The target is regulator of G-protein signaling 1 from Phasianidae.

Target sequence: MLVAGGQGVFREFLKSEFSEENIEFWLACEDYKKTKADHLHGKAERIYEEFVQSDAIKQINIDHQMREATAKRAQDPTHTSFDEAQRTVYILMERDSYPRFLKSKTYLNLLNQLQTNNSK

Starting binder sequence: GVEEFLLNVRFYARYYVRQVERAGGSPKLIEIAKKRVIRDLVQQANMYVDDGKVTEEEVERLFRRVAEEIGLFAEIVEEVIEAFREYRQ

All structures and binding effects described here are predicted by computation, and none has been measured.

## Variant 1: R18V and R36D

Engineered into the starting design, our first parent, the R18V and R36D mutations greatly loosen predicted binding. In the parent, Arg18 on binder helix 1 forms a salt bridge with target Asp55, and Arg36 on helix 2 forms one with target Glu21. The variant cannot be placed reliably on the target. Valine has no charge to offer, and aspartate probably repels Glu21, but we cannot separate their effects.

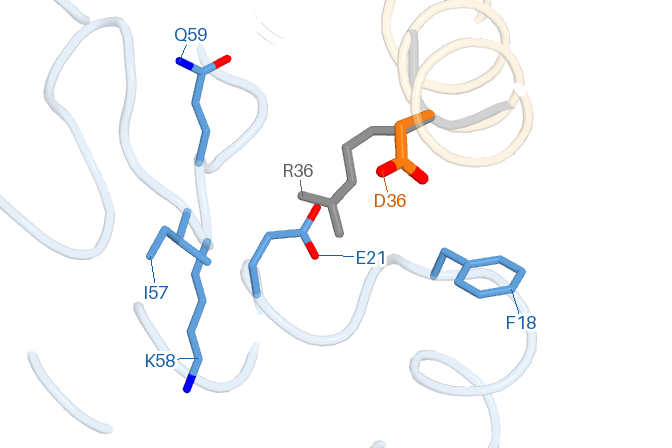
R36D, overlaid on the parent's pose near target Phe18, Glu21 and Gln59, with the old side chain gray, the new one orange and target residues blue. Here and below, any dashes link polar atoms that lie close in one sampled model; the description keeps to bonds found in a majority of the models.

## Variant 2: R39E

If we introduce R39E, the prediction is much looser binding. Arg39, on binder helix 2, hydrogen-bonds to the backbone of target Glu17 and Phe18, rests against Ser19 and forms a salt bridge with Glu21. With glutamate, no dependable binding pose emerges. A likely reason is that it cannot donate those hydrogen bonds and brings negative charge to an already acidic patch.

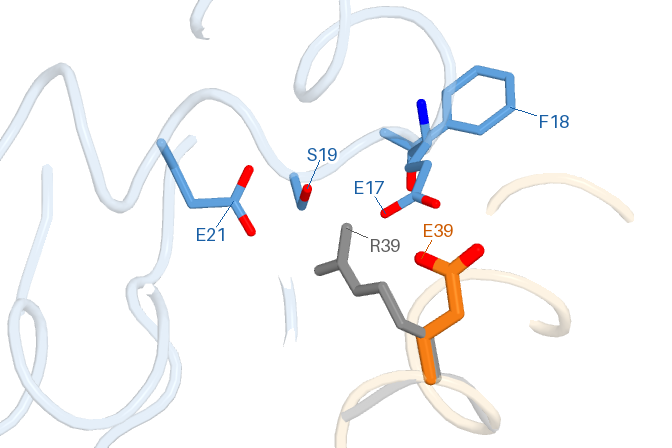
R39E, overlaid on the parent's pose beside target Glu17, Phe18, Ser19 and Glu21.

## Variant 3: Y87A

Judged against the parent, the Y87A variant's predicted hold on the target is neither firmer nor looser. Tyr87, on binder helix 4, lies against target Asp96 and hydrogen-bonds to it, whereas alanine makes no lasting contact. A visible hydrogen bond can evidently be dispensable, perhaps here because binder Gln43 also engages Asp96. The parent keeps its tyrosine.

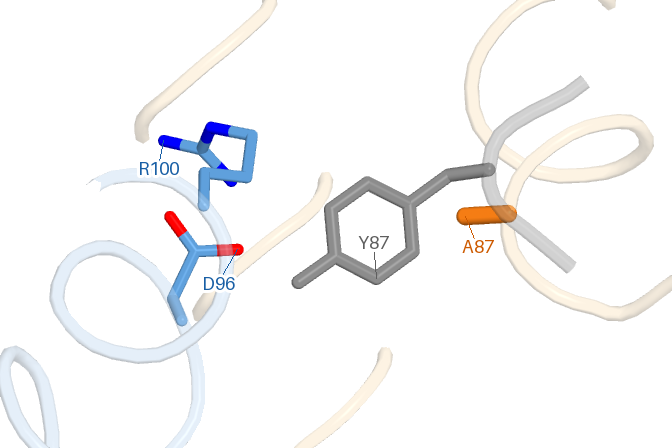
Y87A, with target Asp96 and Arg100.

## Variant 4: Y12L

On the matter of Y12L, predicted binding is essentially unaffected. Tyr12, on binder helix 1, hydrogen-bonds to target Asn61 and the backbone of Ile62, while leucine only grazes Asn61. Binder Gln44 also loses contact with target Asp63, but binder Tyr15 gains a hydrogen bond to the backbone of target Ala56, which may compensate. The mutation is not carried forward.

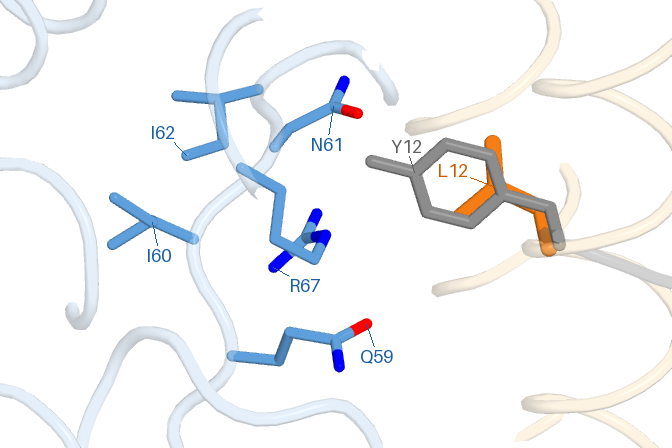
Y12L, beside the target stretch from Gln59 to Ile62 and Arg67.

## Variant 5: Y48H

Engineered into the parent, the Y48H mutation is predicted to preserve binding. Tyr48, on binder helix 2, hydrogen-bonds to target Asp63, which the shorter histidine hardly reaches. Meanwhile, binder Glu4 gains a hydrogen bond to the backbone of target Gln65 but sits near the like charge of Asp63. The tyrosine's bond seems to matter little on balance, and the parent stays unchanged.

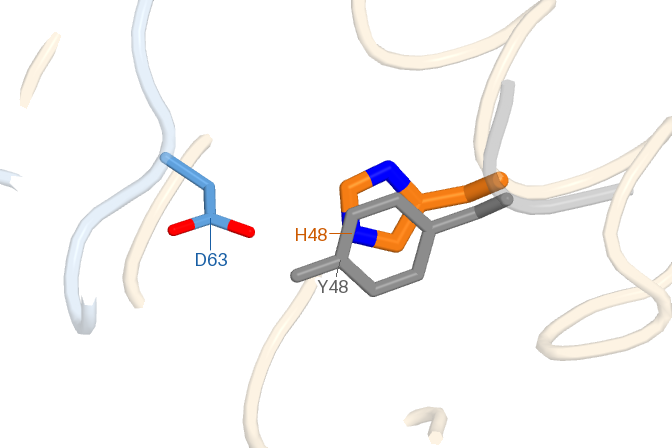
Y48H, with target Asp63.

## Variant 6: Y12F and D50K

If we introduce Y12F and D50K together, we see looser predicted binding. Lacking the hydroxyl, binder Phe12 only skims target Gln59, Asn61 and Ile62. On helix 2, Asp50 has a marginal contact with target Arg95, which lysine does not maintain. Elsewhere, binder Leu7 leaves target His64, and binder Arg39 approaches the like-charged target Arg100.

Leucine at position 12 loses the same hydrogen bonds without penalty, so their loss alone is an unconvincing explanation. Lysine may be unwelcome near Arg95, but neither mutation is tested alone.

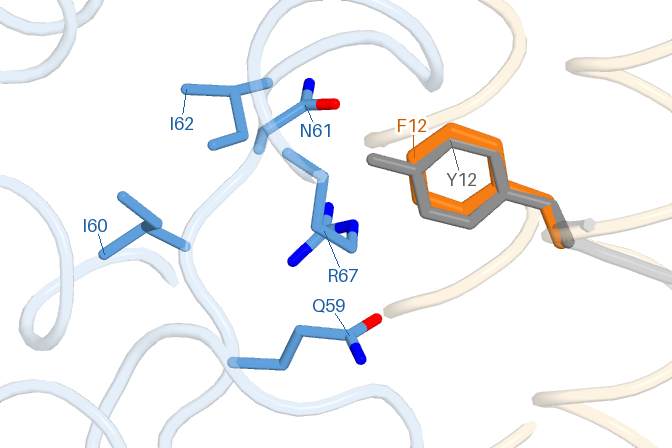
Y12F, with target Gln59, Ile60, Asn61, Ile62 and Arg67.

## Variant 7: Y15R

Judged against the parent, the Y15R variant's modelled hold is firmer. Tyr15, on binder helix 1, simply rests against target Gln59, whereas arginine hydrogen-bonds to it. A long, flexible hydrogen-bond donor appears to suit this polar loop better than an aromatic ring. This variant becomes the parent.

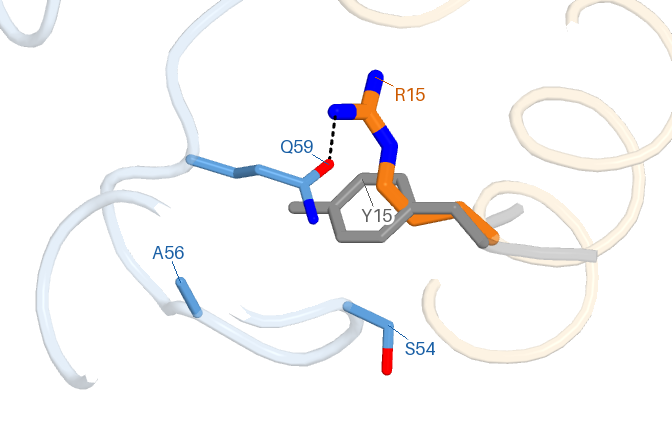
Y15R, with target Ser54, Ala56 and Gln59.

## Variant 8: Y12E and R15E

On the matter of Y12E with R15E, predicted binding suffers badly. Binder position 12 gives up its hydrogen bonds to target Asn61 and Ile62, and position 15 its bond to Gln59, leaving only glancing contacts. Binder Arg18 also loses its salt bridge with target Asp55, although binder Arg22 finds that residue's backbone. Added negative charge plausibly fits poorly along a loop bearing Asp55 and Asp63, but we cannot assign the damage to either glutamate.

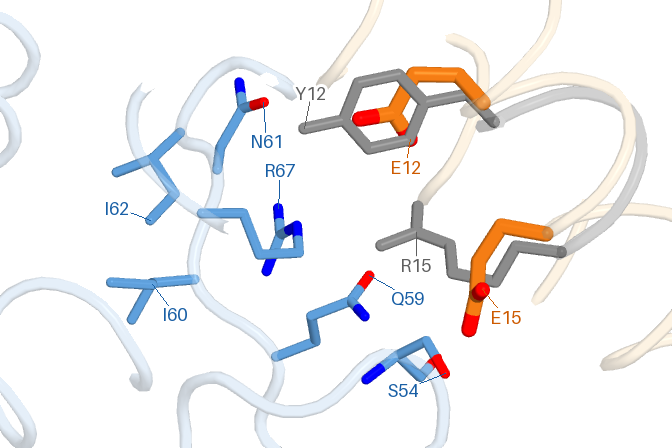
Y12E and R15E, with target Ser54, Gln59, Asn61 and Ile62.

## Variant 9: E4D and I32H

Engineered into the parent, the E4D and I32H mutations tighten predicted binding. On binder helix 1, Asp4 brushes target Gln65 just as Glu4 does. On helix 2, His32 takes over from Ile32 against target Phe18. The contacts do not explain the gain, and neither mutation can claim it alone. Both join Y15R in the new parent.

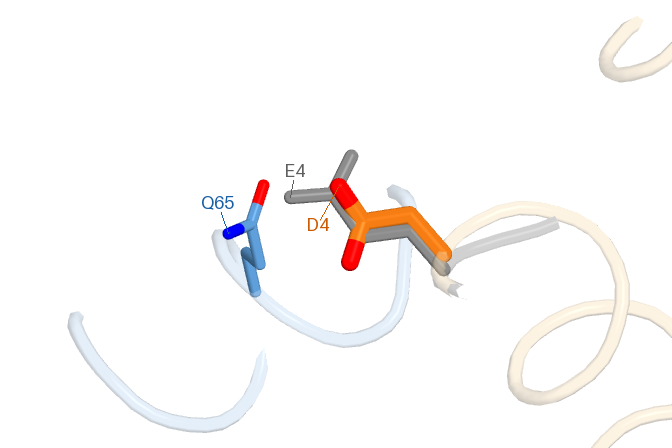
E4D, with target Gln65.

## Variant 10: R39E in the current parent

If we introduce R39E into this parent, we again see far looser predicted binding. Here binder Arg39 hydrogen-bonds to the backbone of target Phe18, touches Ser19 and pairs with Glu21. The glutamate variant has no trustworthy pose. The same result in a different background strengthens the inference that this acidic patch repels an acidic side chain.

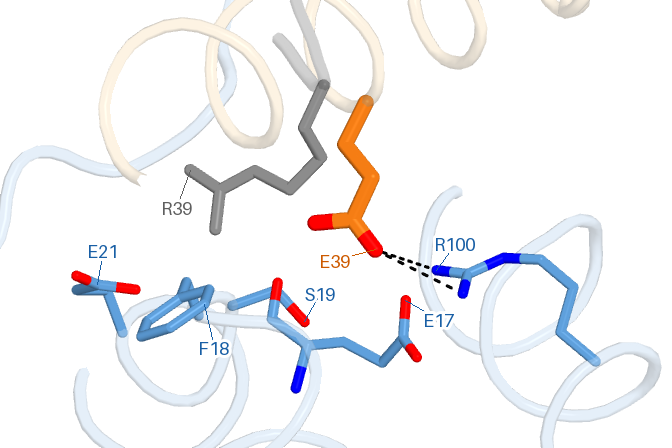
R39E, with target Glu17, Phe18, Ser19, Glu21 and Arg100.

## Variant 11: R39I

Judged against the parent, the R39I variant's predicted hold is looser. Isoleucine leans on target Glu17 but cannot replace arginine's hydrogen bond or salt bridge. Binder Arg36 also loses a hydrogen bond to the backbone of target Ile57, while binder Lys35 and Tyr87 settle against target Phe18 and Arg100, respectively. The penalty is milder than with glutamate, suggesting that losing arginine's polar contacts is costly and reversing the charge costs more.

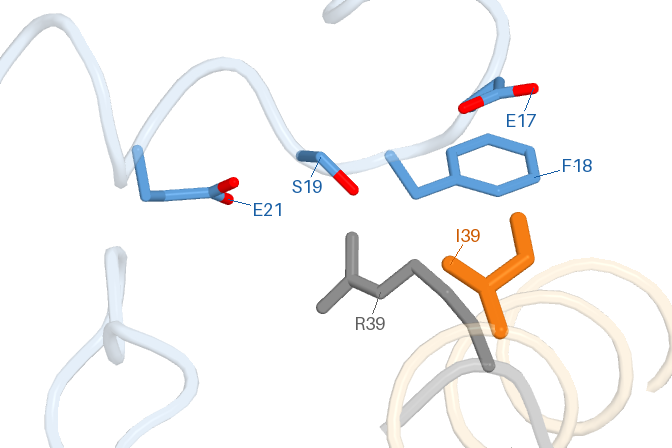
R39I, with target Glu17, Phe18, Ser19 and Glu21.

## Variant 12: D40K

On the matter of D40K, predicted binding improves greatly. Asp40, on binder helix 2, sits close to the like charge of target Glu21. Lysine forms a salt bridge with Glu21 instead, lies along target Gln59 and hydrogen-bonds to its backbone. The position keeps its contact with target Asn61, including the hydrogen bond from the binder's own backbone.

Neighboring residues adjust. Binder Arg15 gains hydrogen bonds to the backbone of target Ser54 and Ala56, while Arg36 and Arg39 give up some backbone bonds. Turning repulsion into attraction is the likeliest source of the gain, and this variant becomes the parent.

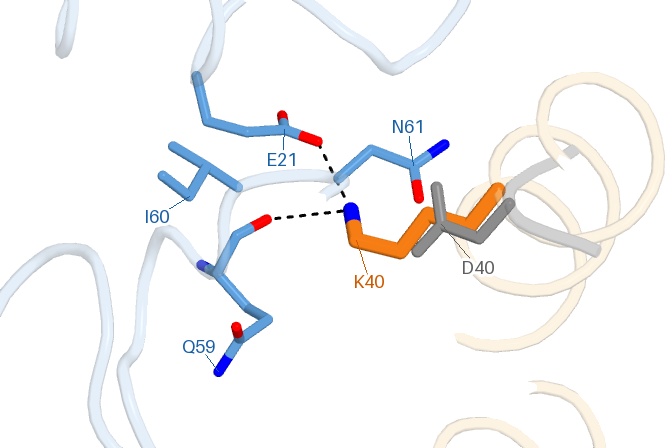
D40K, with target Glu21, Gln59, Ile60 and Asn61.

## Variant 13: N8K

Engineered into the parent, the N8K mutation sharply loosens predicted binding. Asn8, on binder helix 1, nestles against target Asp63 and hydrogen-bonds to the backbone of His64. With lysine, the model finds no convincing placement. A nearby acid is therefore no guarantee that positive charge will help: this site probably needs asparagine's short reach and bonding geometry.

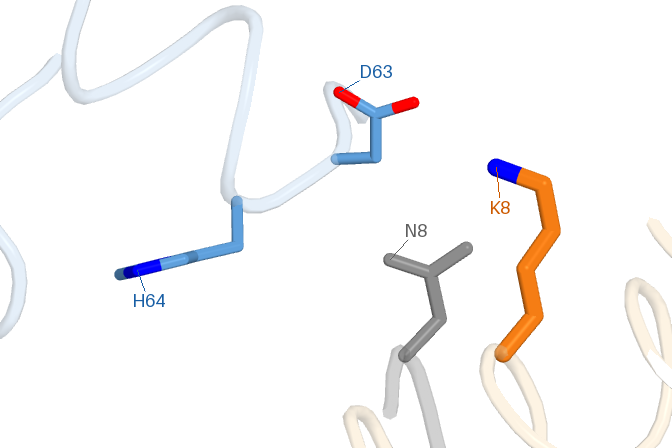
N8K, with target Asp63 and His64.

## Variant 14: F11Q

If we introduce F11Q, the expected result is much looser binding. The ring of Phe11, on binder helix 1, sits against target Ser54, Gln59 and Arg67. Glutamine offers only a hydrogen bond to Gln59. Binder Asn8 also loses its bond to target His64, and binder Arg22 slips off target Asp55. New contacts from binder Gln44 and Tyr48 do not make up the difference, suggesting that the broad ring helps seat the whole helix.

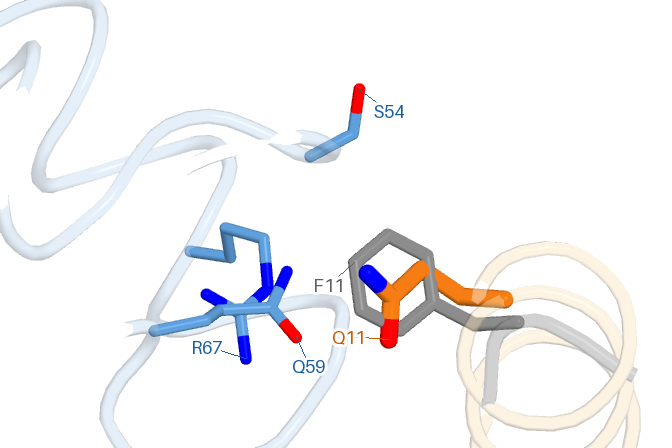
F11Q, with target Ser54, Gln59 and Arg67.

## Variant 15: M47E

Judged against the parent, the M47E variant's predicted hold is far looser. Met47, on binder helix 2, lies against target Leu92 and Arg95, and the glutamate variant has no well-defined pose. Although glutamate could in principle pair with Arg95, burying a charge beside Leu92 probably costs too much. Methionine can cover both the leucine and the nonpolar stem of the arginine.

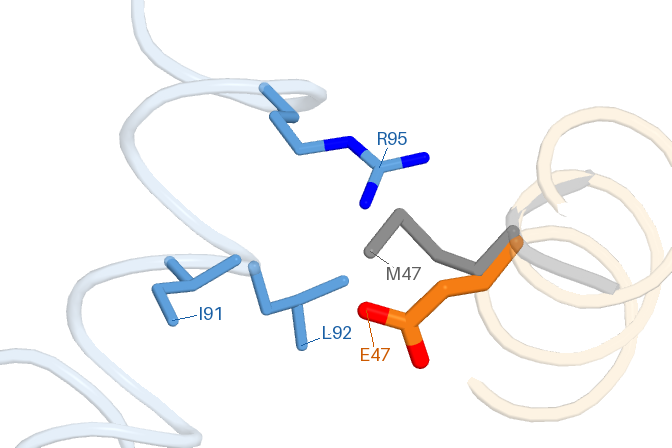
M47E, overlaid on the parent's pose beside target Ile91, Leu92 and Arg95.

## Variant 16: R18M and R39P

On the matter of R18M with R39P, predicted binding suffers severely. In this parent, binder Arg18 pairs with target Asp55 and hydrogen-bonds to the backbone of Ser54. Binder Arg39 lies against target Glu17 and hydrogen-bonds to its backbone, despite the nearby positive charge of target Arg100. The variant cannot be positioned with confidence. Neither replacement can supply those polar contacts, and proline may also distort helix 2, so either mutation or both could be responsible.

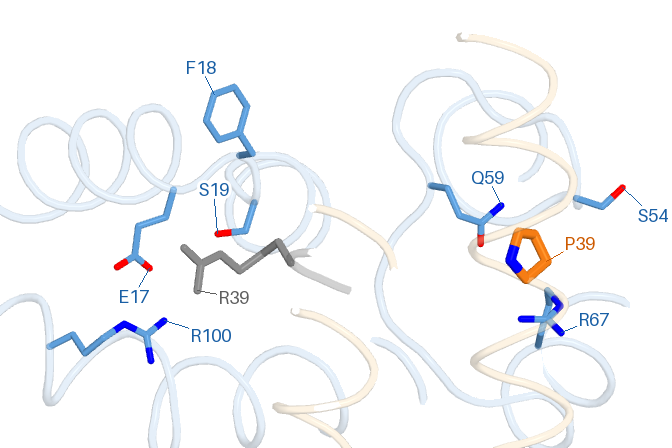
R39P, overlaid on the parent's pose, with target residues including Glu17, Phe18, Ser19 and Arg100.

## What the predictions favor

The best design is variant 12, which carries E4D, Y15R, I32H and D40K. It has a confidently modelled interface and is predicted to bind far better than the starting design.

Final binder sequence: GVEDFLLNVRFYARRYVRQVERAGGSPKLIEHAKKRVIRKLVQQANMYVDDGKVTEEEVERLFRRVAEEIGLFAEIVEEVIEAFREYRQ

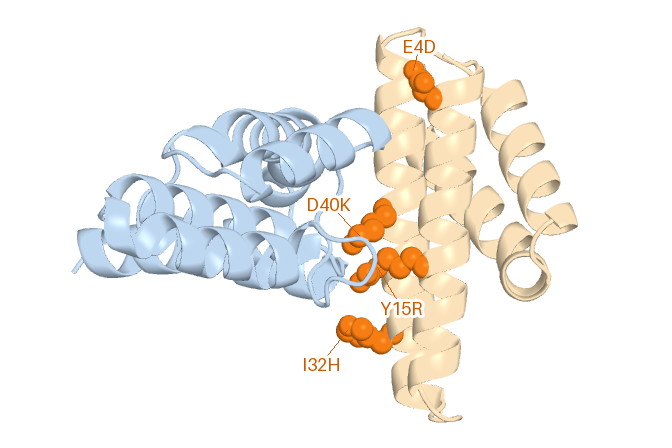
The final complex, with the target pale blue, the binder pale orange and the side chains that differ from the start as orange spheres.

The predictions favor long, positive side chains facing the target's acidic patch from Glu17 to Glu21, especially binder Lys40 and Arg39. Along the target loop from Ser54 to Gln59, they favor a hydrogen-bond donor such as Arg15. Binder Arg18 and Arg36 form salt bridges with target Asp55 and Glu21 and look worth keeping, though neither is changed alone. Likewise, Asp4 and His32 are supported only as a pair.

Other sites appear to depend on fit. The models prefer a compact, polar Asn8 against target Asp63 and His64, an aromatic Phe11 against Ser54, Gln59 and Arg67, and a nonpolar Met47 against Leu92 and Arg95. Binder Gln43, Gln44 and Asp51 add polar contacts but are untested, while Tyr12, Tyr48 and Tyr87 each tolerate the single substitution tried in the starting design.

The predictions argue against acidic side chains near target Glu21, glutamates along the loop bearing Asp55, and proline within helix 2. They also disfavor trading the close fit at binder positions 8, 11 and 47 for the prospect of a salt bridge or hydrogen bond.